How can a small protein grip a helical surface where exposed hydrophobic side chains lie among charges of both signs? Covering the nonpolar groups is generally rewarding, but any charge that loses its water in the process needs a partner. This is the problem posed by a site on a DUF1476 domain-containing protein from Alphaproteobacteria.

Target sequence: MSTFNDREDAFEAKYAHDEALKFKAQARRNKALALWAADKLGLTGADVDAYALALIEADLEEGGDQDVFRKLKADFEAKGVDVSEHRIRRTMDELLEEAVKSLKSQA

The starting design is a minibinder of 72 residues: PKYPMSKKELKFLYEFVGDLYDEEFGDLVYKILMENSGVEFSKEEIKEIFRKVLELNQEEFLKFLLNKIKQN

Predicted starting complex, target first:
Amino acid sequence: MSTFNDREDAFEAKYAHDEALKFKAQARRNKALALWAADKLGLTGADVDAYALALIEADLEEGGDQDVFRKLKADFEAKGVDVSEHRIRRTMDELLEEAVKSLKSQA
Amino acid sequence: PKYPMSKKELKFLYEFVGDLYDEEFGDLVYKILMENSGVEFSKEEIKEIFRKVLELNQEEFLKFLLNKIKQN
């Protein structure tokens, strides 16, 4: 019987939990971000859900957050919505922080 | 090119299904994908799976997902 295997299993479980928390927080951030952006873009109903999917697809690209940012900026510019790059980046950061805090309070 | 669904893709799909349908169905979909974690998908197939969450009801999506897994 080896306590070393128990330590190794606990270590692996912790890292898996941390990674799962990260991706869950990002998923929740993307939903909140989609609601925020859709409001500014004048989207309603099913179009909000489609926009949420579009942000998910952007986040799944190799650039991740960078591709999400680029999509938001392009969409705001296309619609003439006056939202600065700084505001977009701040909102992305704030919503991720809120998602992480919310998920940690539930753990 | 095809590859197993990544952890990021799986978690994003889980949350999306739970948001659009409900938590119980999200848990079911997650379990099915975990039990079939070796099945490979193209990037296009992953995008198709996400789009079907928007297009189909629960019964239709479940049938679609199981068929997609069977085909791959």
């Amino acid at each position: 019987m080896s306590t070393f295997n128990d330590r190794e299993d606990a270590f692996e479980a912790k890292y898996a939990h941390d990674e799962a928390l990260k991706f869950k927080a990002q998923a929740r951030r993307n939903k909140a971000l989609a609601l925020w952006a859709a409001d500014k873009l004048g989207l309603t109903g099913a179009d909000v859900d489609a926009y949420a999917l579009a942000l998910i697809e952007a986040d799944l690209e190799e650039g991740g957050d960078q591709d999400v940012f680029r999509k938001l900026k392009a969409d705001f510019e296309a619609k003439g919505v006056d939202v600065s790059e700084h505001r977009i980046r701040r909102t992305m950061d704030e919503l991720l922080e809120e998602a992480v805090k919310s998920l940690k309070s539930q753990a | 090119p095809k590859y197993p669904m990544s952890k990021k893709e799986l978690k994003f799909l889980y949350e999306f299904v739970g948001d659009l349908y409900d938590e119980e169905f999200g848990d079911l979909v997650y379990k099915i994908l975990m039990e079939n974690s070796g099945v490979e998908f193209s990037k296009e197939e992953i995008k198709e799976i996400f789009r079907k969450v928007l297009e189909l009801n629960q019964e239709e999506f479940l049938k679609f997902l199981l068929n997609k897994i069977k085909q791959n």

All structures and binding outcomes here are computer predictions from a model's assessment of the interface, and none is measured. The binder meets the target with its helices 1 and 3. Each candidate carries mutations made in the current lead, the best binder so far, which at first is the starting design.

Problem: How does the binder fare with K8→R and F16→L, both in helix 1?

Solution: The pair is predicted to diminish binding sharply. In the current lead, K8 lies against target F23, D59 and L60, forming a salt bridge with D59 and a hydrogen bond to its backbone, while F16 covers target L53 and I56. The candidate cannot be placed reliably on the target. Preserving charge and hydrophobicity is apparently not enough, though either mutation could be responsible.

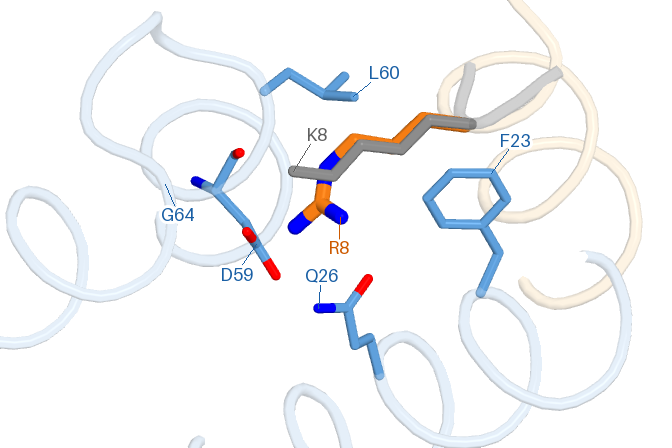
K8→R is overlaid on the earlier pose, with the old side chain gray, the new one orange, and target F23, Q26, D59, L60 and G64 blue. In every panel, a dashed line is a polar contact in that particular model; the text goes by what most predictions agree on, which may be fewer bonds.

Problem: What does K47→R do in helix 3?

Solution: It is computed to be strongly unfavorable. Binder K47 forms a salt bridge with E61 in a target loop, and with arginine no dependable binding arrangement emerges. Since arginine could also pair with glutamate, the contacts do not explain the loss.

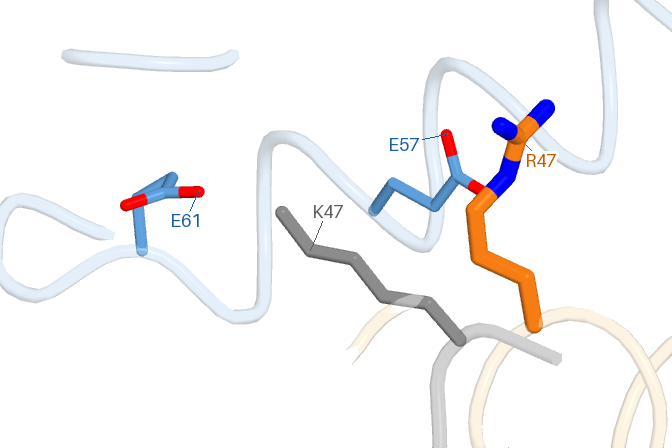
K47→R is shown with target E57 and E61.

Problem: What follows from changing neighbors in helix 1 with K8→L and E9→D?

Solution: Predicted binding diminishes greatly, and the candidate's placement is uncertain. Leucine cannot reproduce the polar bonds from binder K8 to target D59, and aspartate has less reach than E9, which rests against target L60. Either loss could matter.

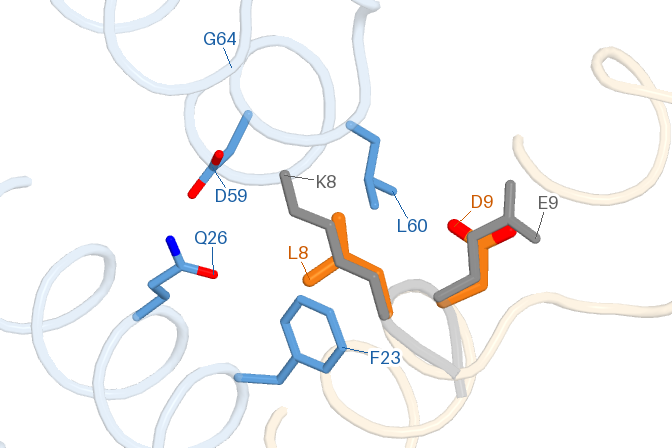
K8→L and E9→D are overlaid on the earlier pose near target F23, D59 and L60.

Problem: How do R51→H and L54→F in helix 3 affect the design?

Solution: Together they are computed to be highly unfavorable. Binder R51 pairs with target E57, and L54 sits against target D49 and L53. No convincing complex is found for the candidate. The shorter, mostly neutral histidine may give up the salt bridge, or phenylalanine may crowd its neighbors, but these effects cannot be separated.

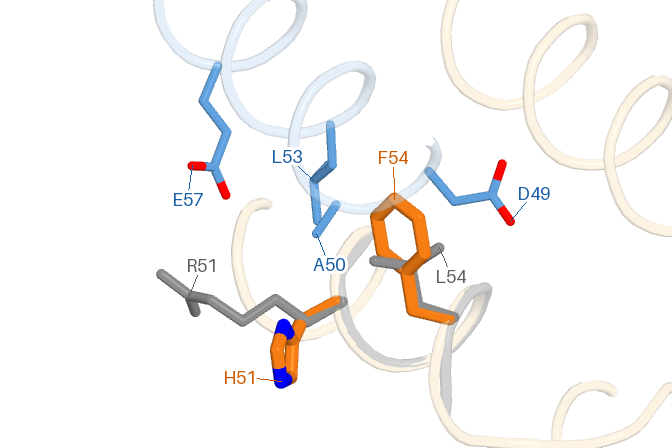
R51→H and L54→F are overlaid on the earlier pose beside target D49, A50, L53 and E57.

Problem: What is the effect of L20→H in helix 1?

Solution: It is computed to be about neutral, and the current lead stays. Binder L20 touches target D49, whereas histidine makes no lasting contact. This meeting of a nonpolar side chain with an acidic one probably contributes little.

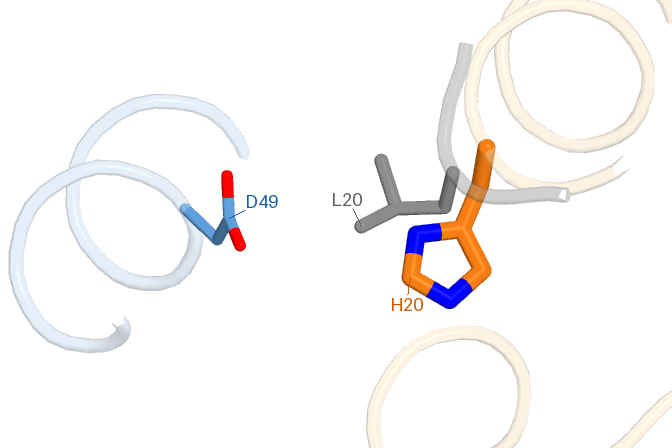
L20→H is shown beside target D49.

Problem: What happens when D19→W puts a large aromatic group on helix 1?

Solution: The mutation is predicted to diminish binding severely. Binder D19 forms a salt bridge with target K31. Tryptophan still touches K31, adds target A34, L35, V48, D49 and A52, and hydrogen bonds to D49, but the binder now sits differently. The new contacts seem not to repay the lost charge pair and the altered fit.

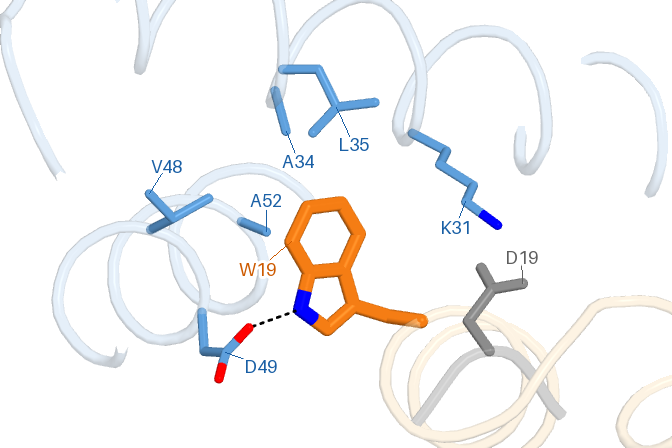
D19→W is shown with target K31, A34, L35, V48, D49 and A52.

Problem: How does a candidate with F16→V in helix 1 and K47→G in helix 3 compare?

Solution: The combination is computed to be very unfavorable, with no trustworthy placement. Valine has less reach than F16 toward target L53 and I56. Glycine removes the charge that pairs with target E61 and may also loosen the helix. The share of each mutation is unknown.

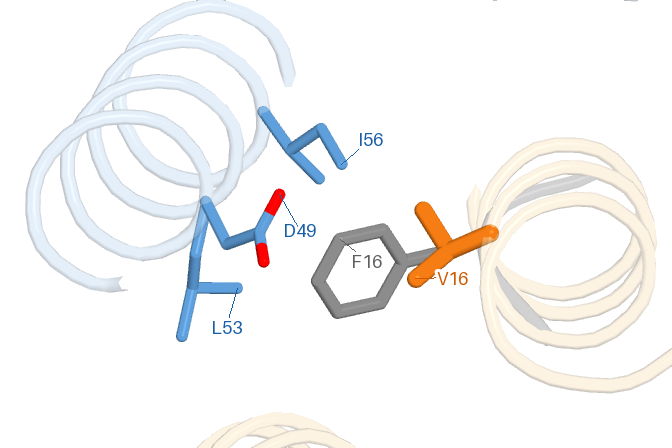
F16→V is overlaid on the earlier pose near target D49, L53 and I56.

Problem: What does K8→H do on its own?

Solution: It is predicted to diminish binding steeply, leaving the complex poorly defined. This candidate isolates binder position 8. Histidine is shorter than lysine and usually uncharged, so it probably cannot lie along target F23 and L60 while also delivering a positive group to target D59.

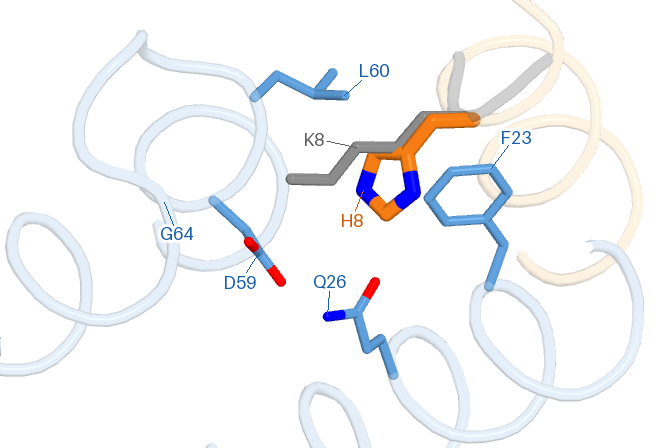
K8→H is overlaid on the earlier pose near target F23, D59 and L60.

Problem: How does the design respond to the charge reversal K7→E in helix 1?

Solution: This mutation is predicted to boost binding, and the candidate becomes the current lead. Both lysine and glutamate rest against target F23, so the contacts do not account for the gain. One possibility is that glutamate eases repulsion among nearby binder lysines and suits the beginning of the helix.

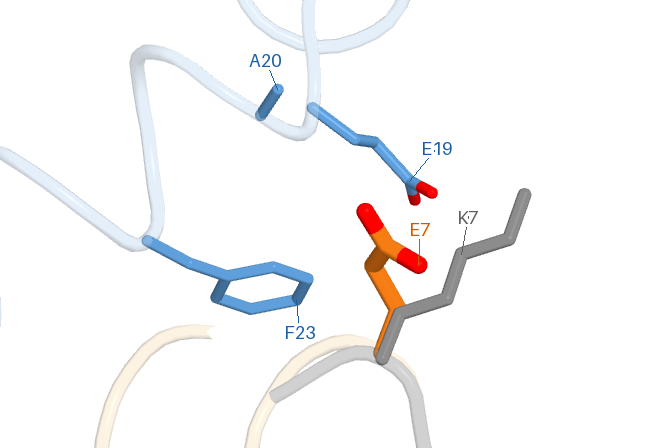
K7→E is shown with target E19, A20 and F23.

Problem: What comes of the opposite reversal, E15→R, farther along helix 1?

Solution: It is computed to be strongly unfavorable. Binder E15 touches target A27 and forms a salt bridge with target R28. Arginine would bring like charges together, which may be why the candidate finds no reliable position.

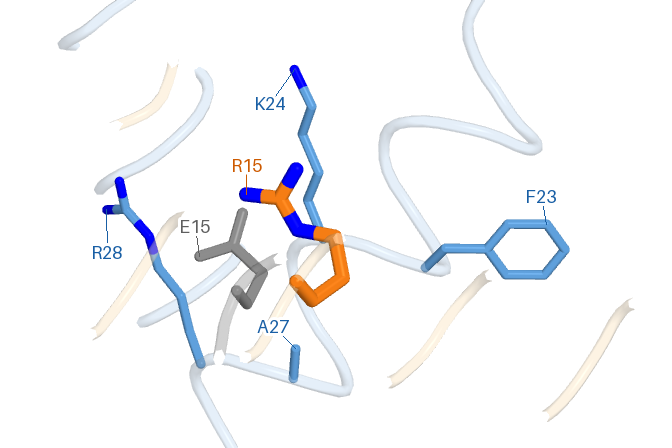
E15→R is shown with target F23, K24, A27 and R28.

Problem: What is the result of Y14→Q in helix 1?

Solution: The mutation is computed to be favorable and joins E7 in the current lead. Binder Y14 only grazes target K24, and glutamine has no persistent target contact. A smaller polar group may suit the edge of the interface, but no new interaction explains the result.

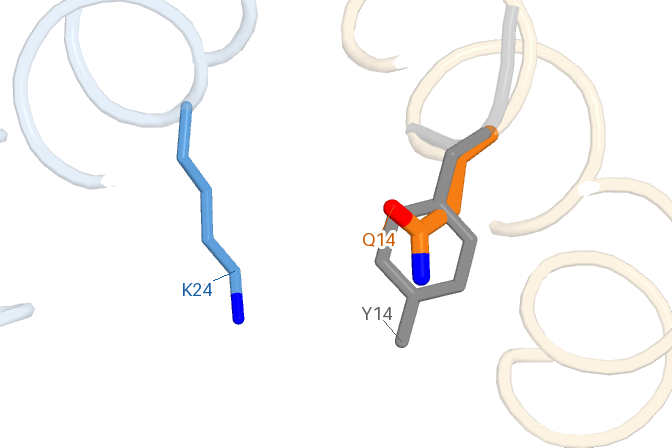
Y14→Q is shown beside target K24.

Problem: How does the binder fare with K43→R and F50→V in helix 3?

Solution: The pair is predicted to diminish binding greatly. In the current lead, K43 forms a salt bridge with target E61, and F50 spans target L53, I56 and L60. The candidate has no well-defined bound position. Valine is plausibly too small to cover that hydrophobic strip, although the arginine may contribute as well.

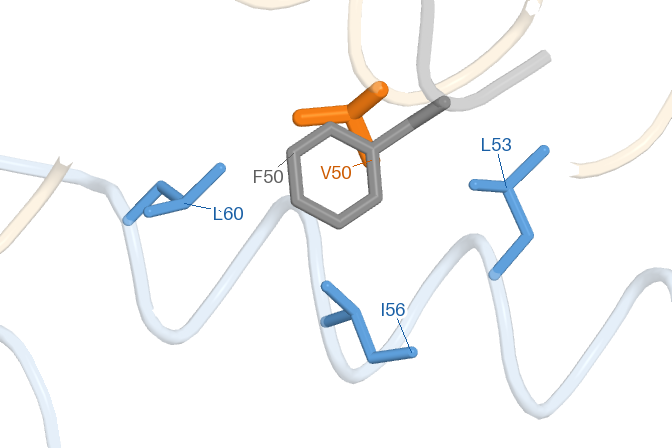
F50→V is shown with target L53, I56 and L60.

Problem: What does F12→N do in helix 1?

Solution: Predicted binding diminishes sharply. Binder F12 reaches across to target Q26 and A27 on one side and I56, D59 and L60 on the other. Asparagine retains only the contact with I56. A small polar amide probably leaves this largely nonpolar space underfilled.

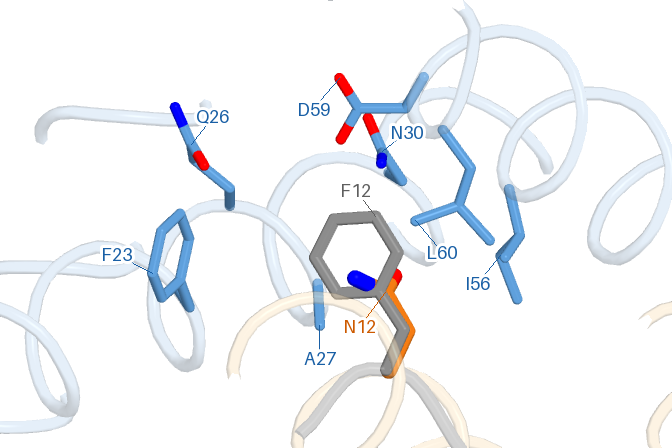
F12→N is shown with target F23, Q26, A27, N30, I56, D59 and L60.

Problem: What is the effect of F16→R, one helical turn away?

Solution: It is computed to be highly unfavorable. Binder F16 lies on target L53 and I56, and with arginine the model cannot settle on a complex. Those target side chains offer no partner for a charge, so the position appears to need a hydrophobic group. The earlier leucine and valine candidates hint that size or shape also matters, but both carry a second mutation.

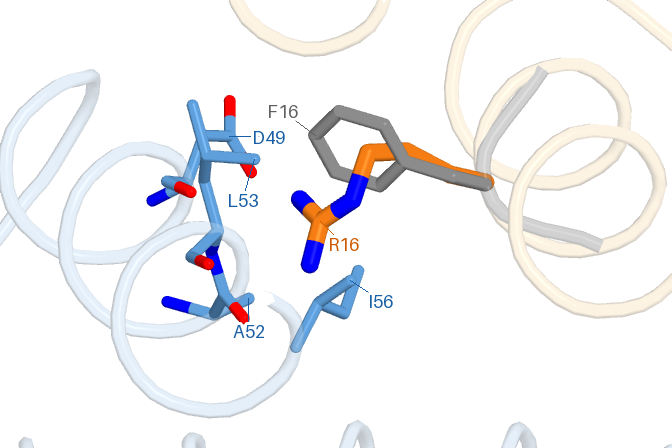
F16→R is overlaid on the earlier pose near target D49, A52, L53 and I56.

Problem: What happens when K8→Y and E15→Y place tyrosines on helix 1?

Solution: They are predicted to diminish binding severely, and no dependable arrangement remains. Neutral tyrosines cannot replace the salt bridges from binder K8 to target D59 and from binder E15 to target R28. This agrees with the single mutations at both positions, without showing which loss dominates.

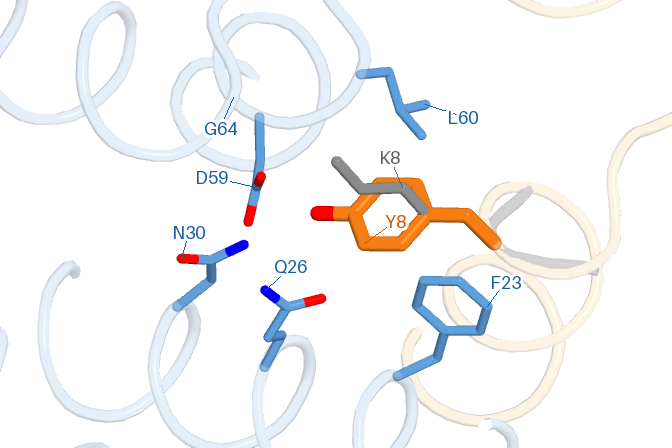
K8→Y is overlaid on the earlier pose near target F23, Q26, N30, D59 and L60.

Problem: How does a candidate with K11→I and Y21→L in helix 1 compare?

Solution: The pair is predicted to boost binding, and both mutations enter the current lead. Binder I11 keeps the lysine's contacts with target A20 and F23 and adds target K24, which binder E15 no longer touches. Neither tyrosine nor leucine at binder position 21 holds a steady target contact. Isoleucine may suit the nonpolar patch and remove repulsion near target K24, but an indirect effect of L21 cannot be excluded.

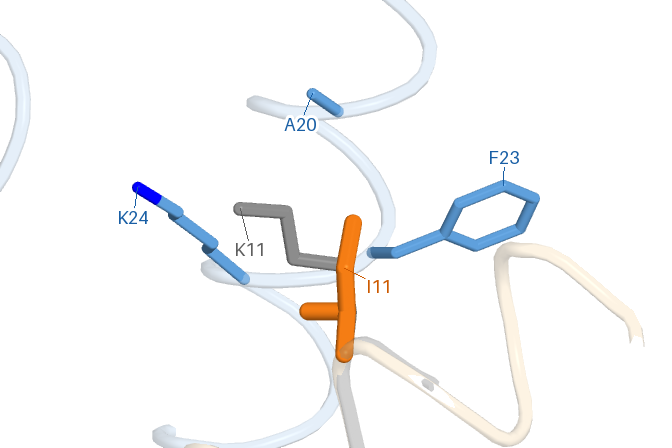
K11→I is shown with target A20, F23 and K24.

Problem: What does K8→W do in this background?

Solution: It is computed to be unfavorable, so lysine stays. Tryptophan still lies against target F23, D59 and L60 but loses the salt bridge and backbone hydrogen bond to D59. Binder F12 also loses contact with target F23, I56 and L60, suggesting that the bulky ring disturbs its neighbor. Salt bridges gained from binder K47 to target E61 and from binder R51 to target E57 apparently do not compensate.

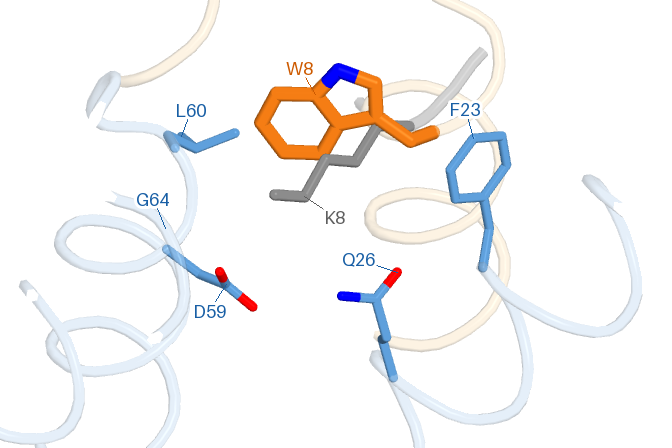
K8→W is shown with target F23, Q26, D59, L60 and G64.

Problem: What is the result of K47→R when it is made in the current lead?

Solution: Predicted binding is essentially unchanged, and the mutation is not kept. Binder K47 now only brushes target E57 and E61, while arginine forms a salt bridge with E57 for no clear benefit. The same mutation is computed to be strongly unfavorable in the starting design, so its effect seems to depend on the surrounding sequence.

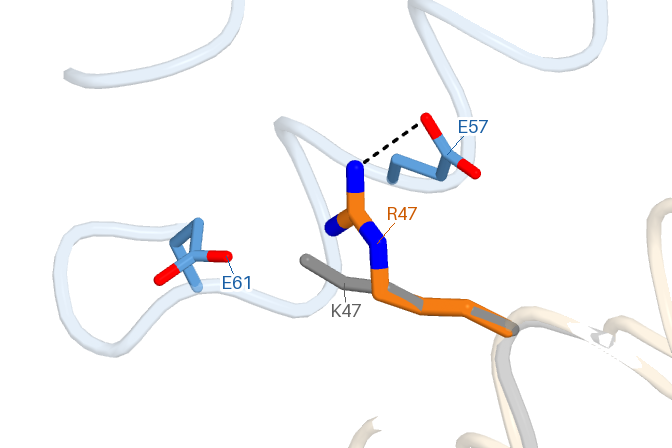
K47→R is shown beside target E57 and E61.

The best design overall carries K7→E, K11→I, Y14→Q and Y21→L, which together are predicted to boost binding greatly over the start, with a confidently modelled interface.

Final sequence: PKYPMSEKELIFLQEFVGDLLDEEFGDLVYKILMENSGVEFSKEEIKEIFRKVLELNQEEFLKFLLNKIKQN

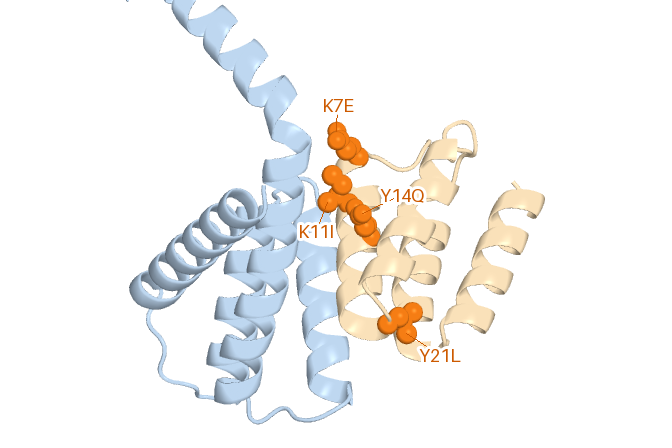
The whole final complex is shown with the target pale blue, the binder pale orange, and the side chains that differ from the start as orange spheres.

For this target, the predictions favor a hydrophobic center bordered by matched charges. Binder F12, F16 and F50 supply large aromatic side chains to the strip formed by target L53, I56 and L60, with single mutations supporting the importance of F12 and F16. Around them, the favored pattern is lysine at binder position 8 for target D59, and acidic residues at positions 15 and 19 for target R28 and K31. Binder K43 pairs with target E61 and binder L54 meets target D49 and L53, though neither is tested alone.

The margins allow more freedom. The predictions favor glutamate at binder position 7, glutamine at 14, and isoleucine at 11 together with leucine at 21, and they tolerate histidine at 20. They argue against small polar or charged replacements for the central phenylalanines, rings in place of K8, a positive charge facing target R28, and trading the salt bridge of binder D19 for bulk, even when that bulk touches more of the target.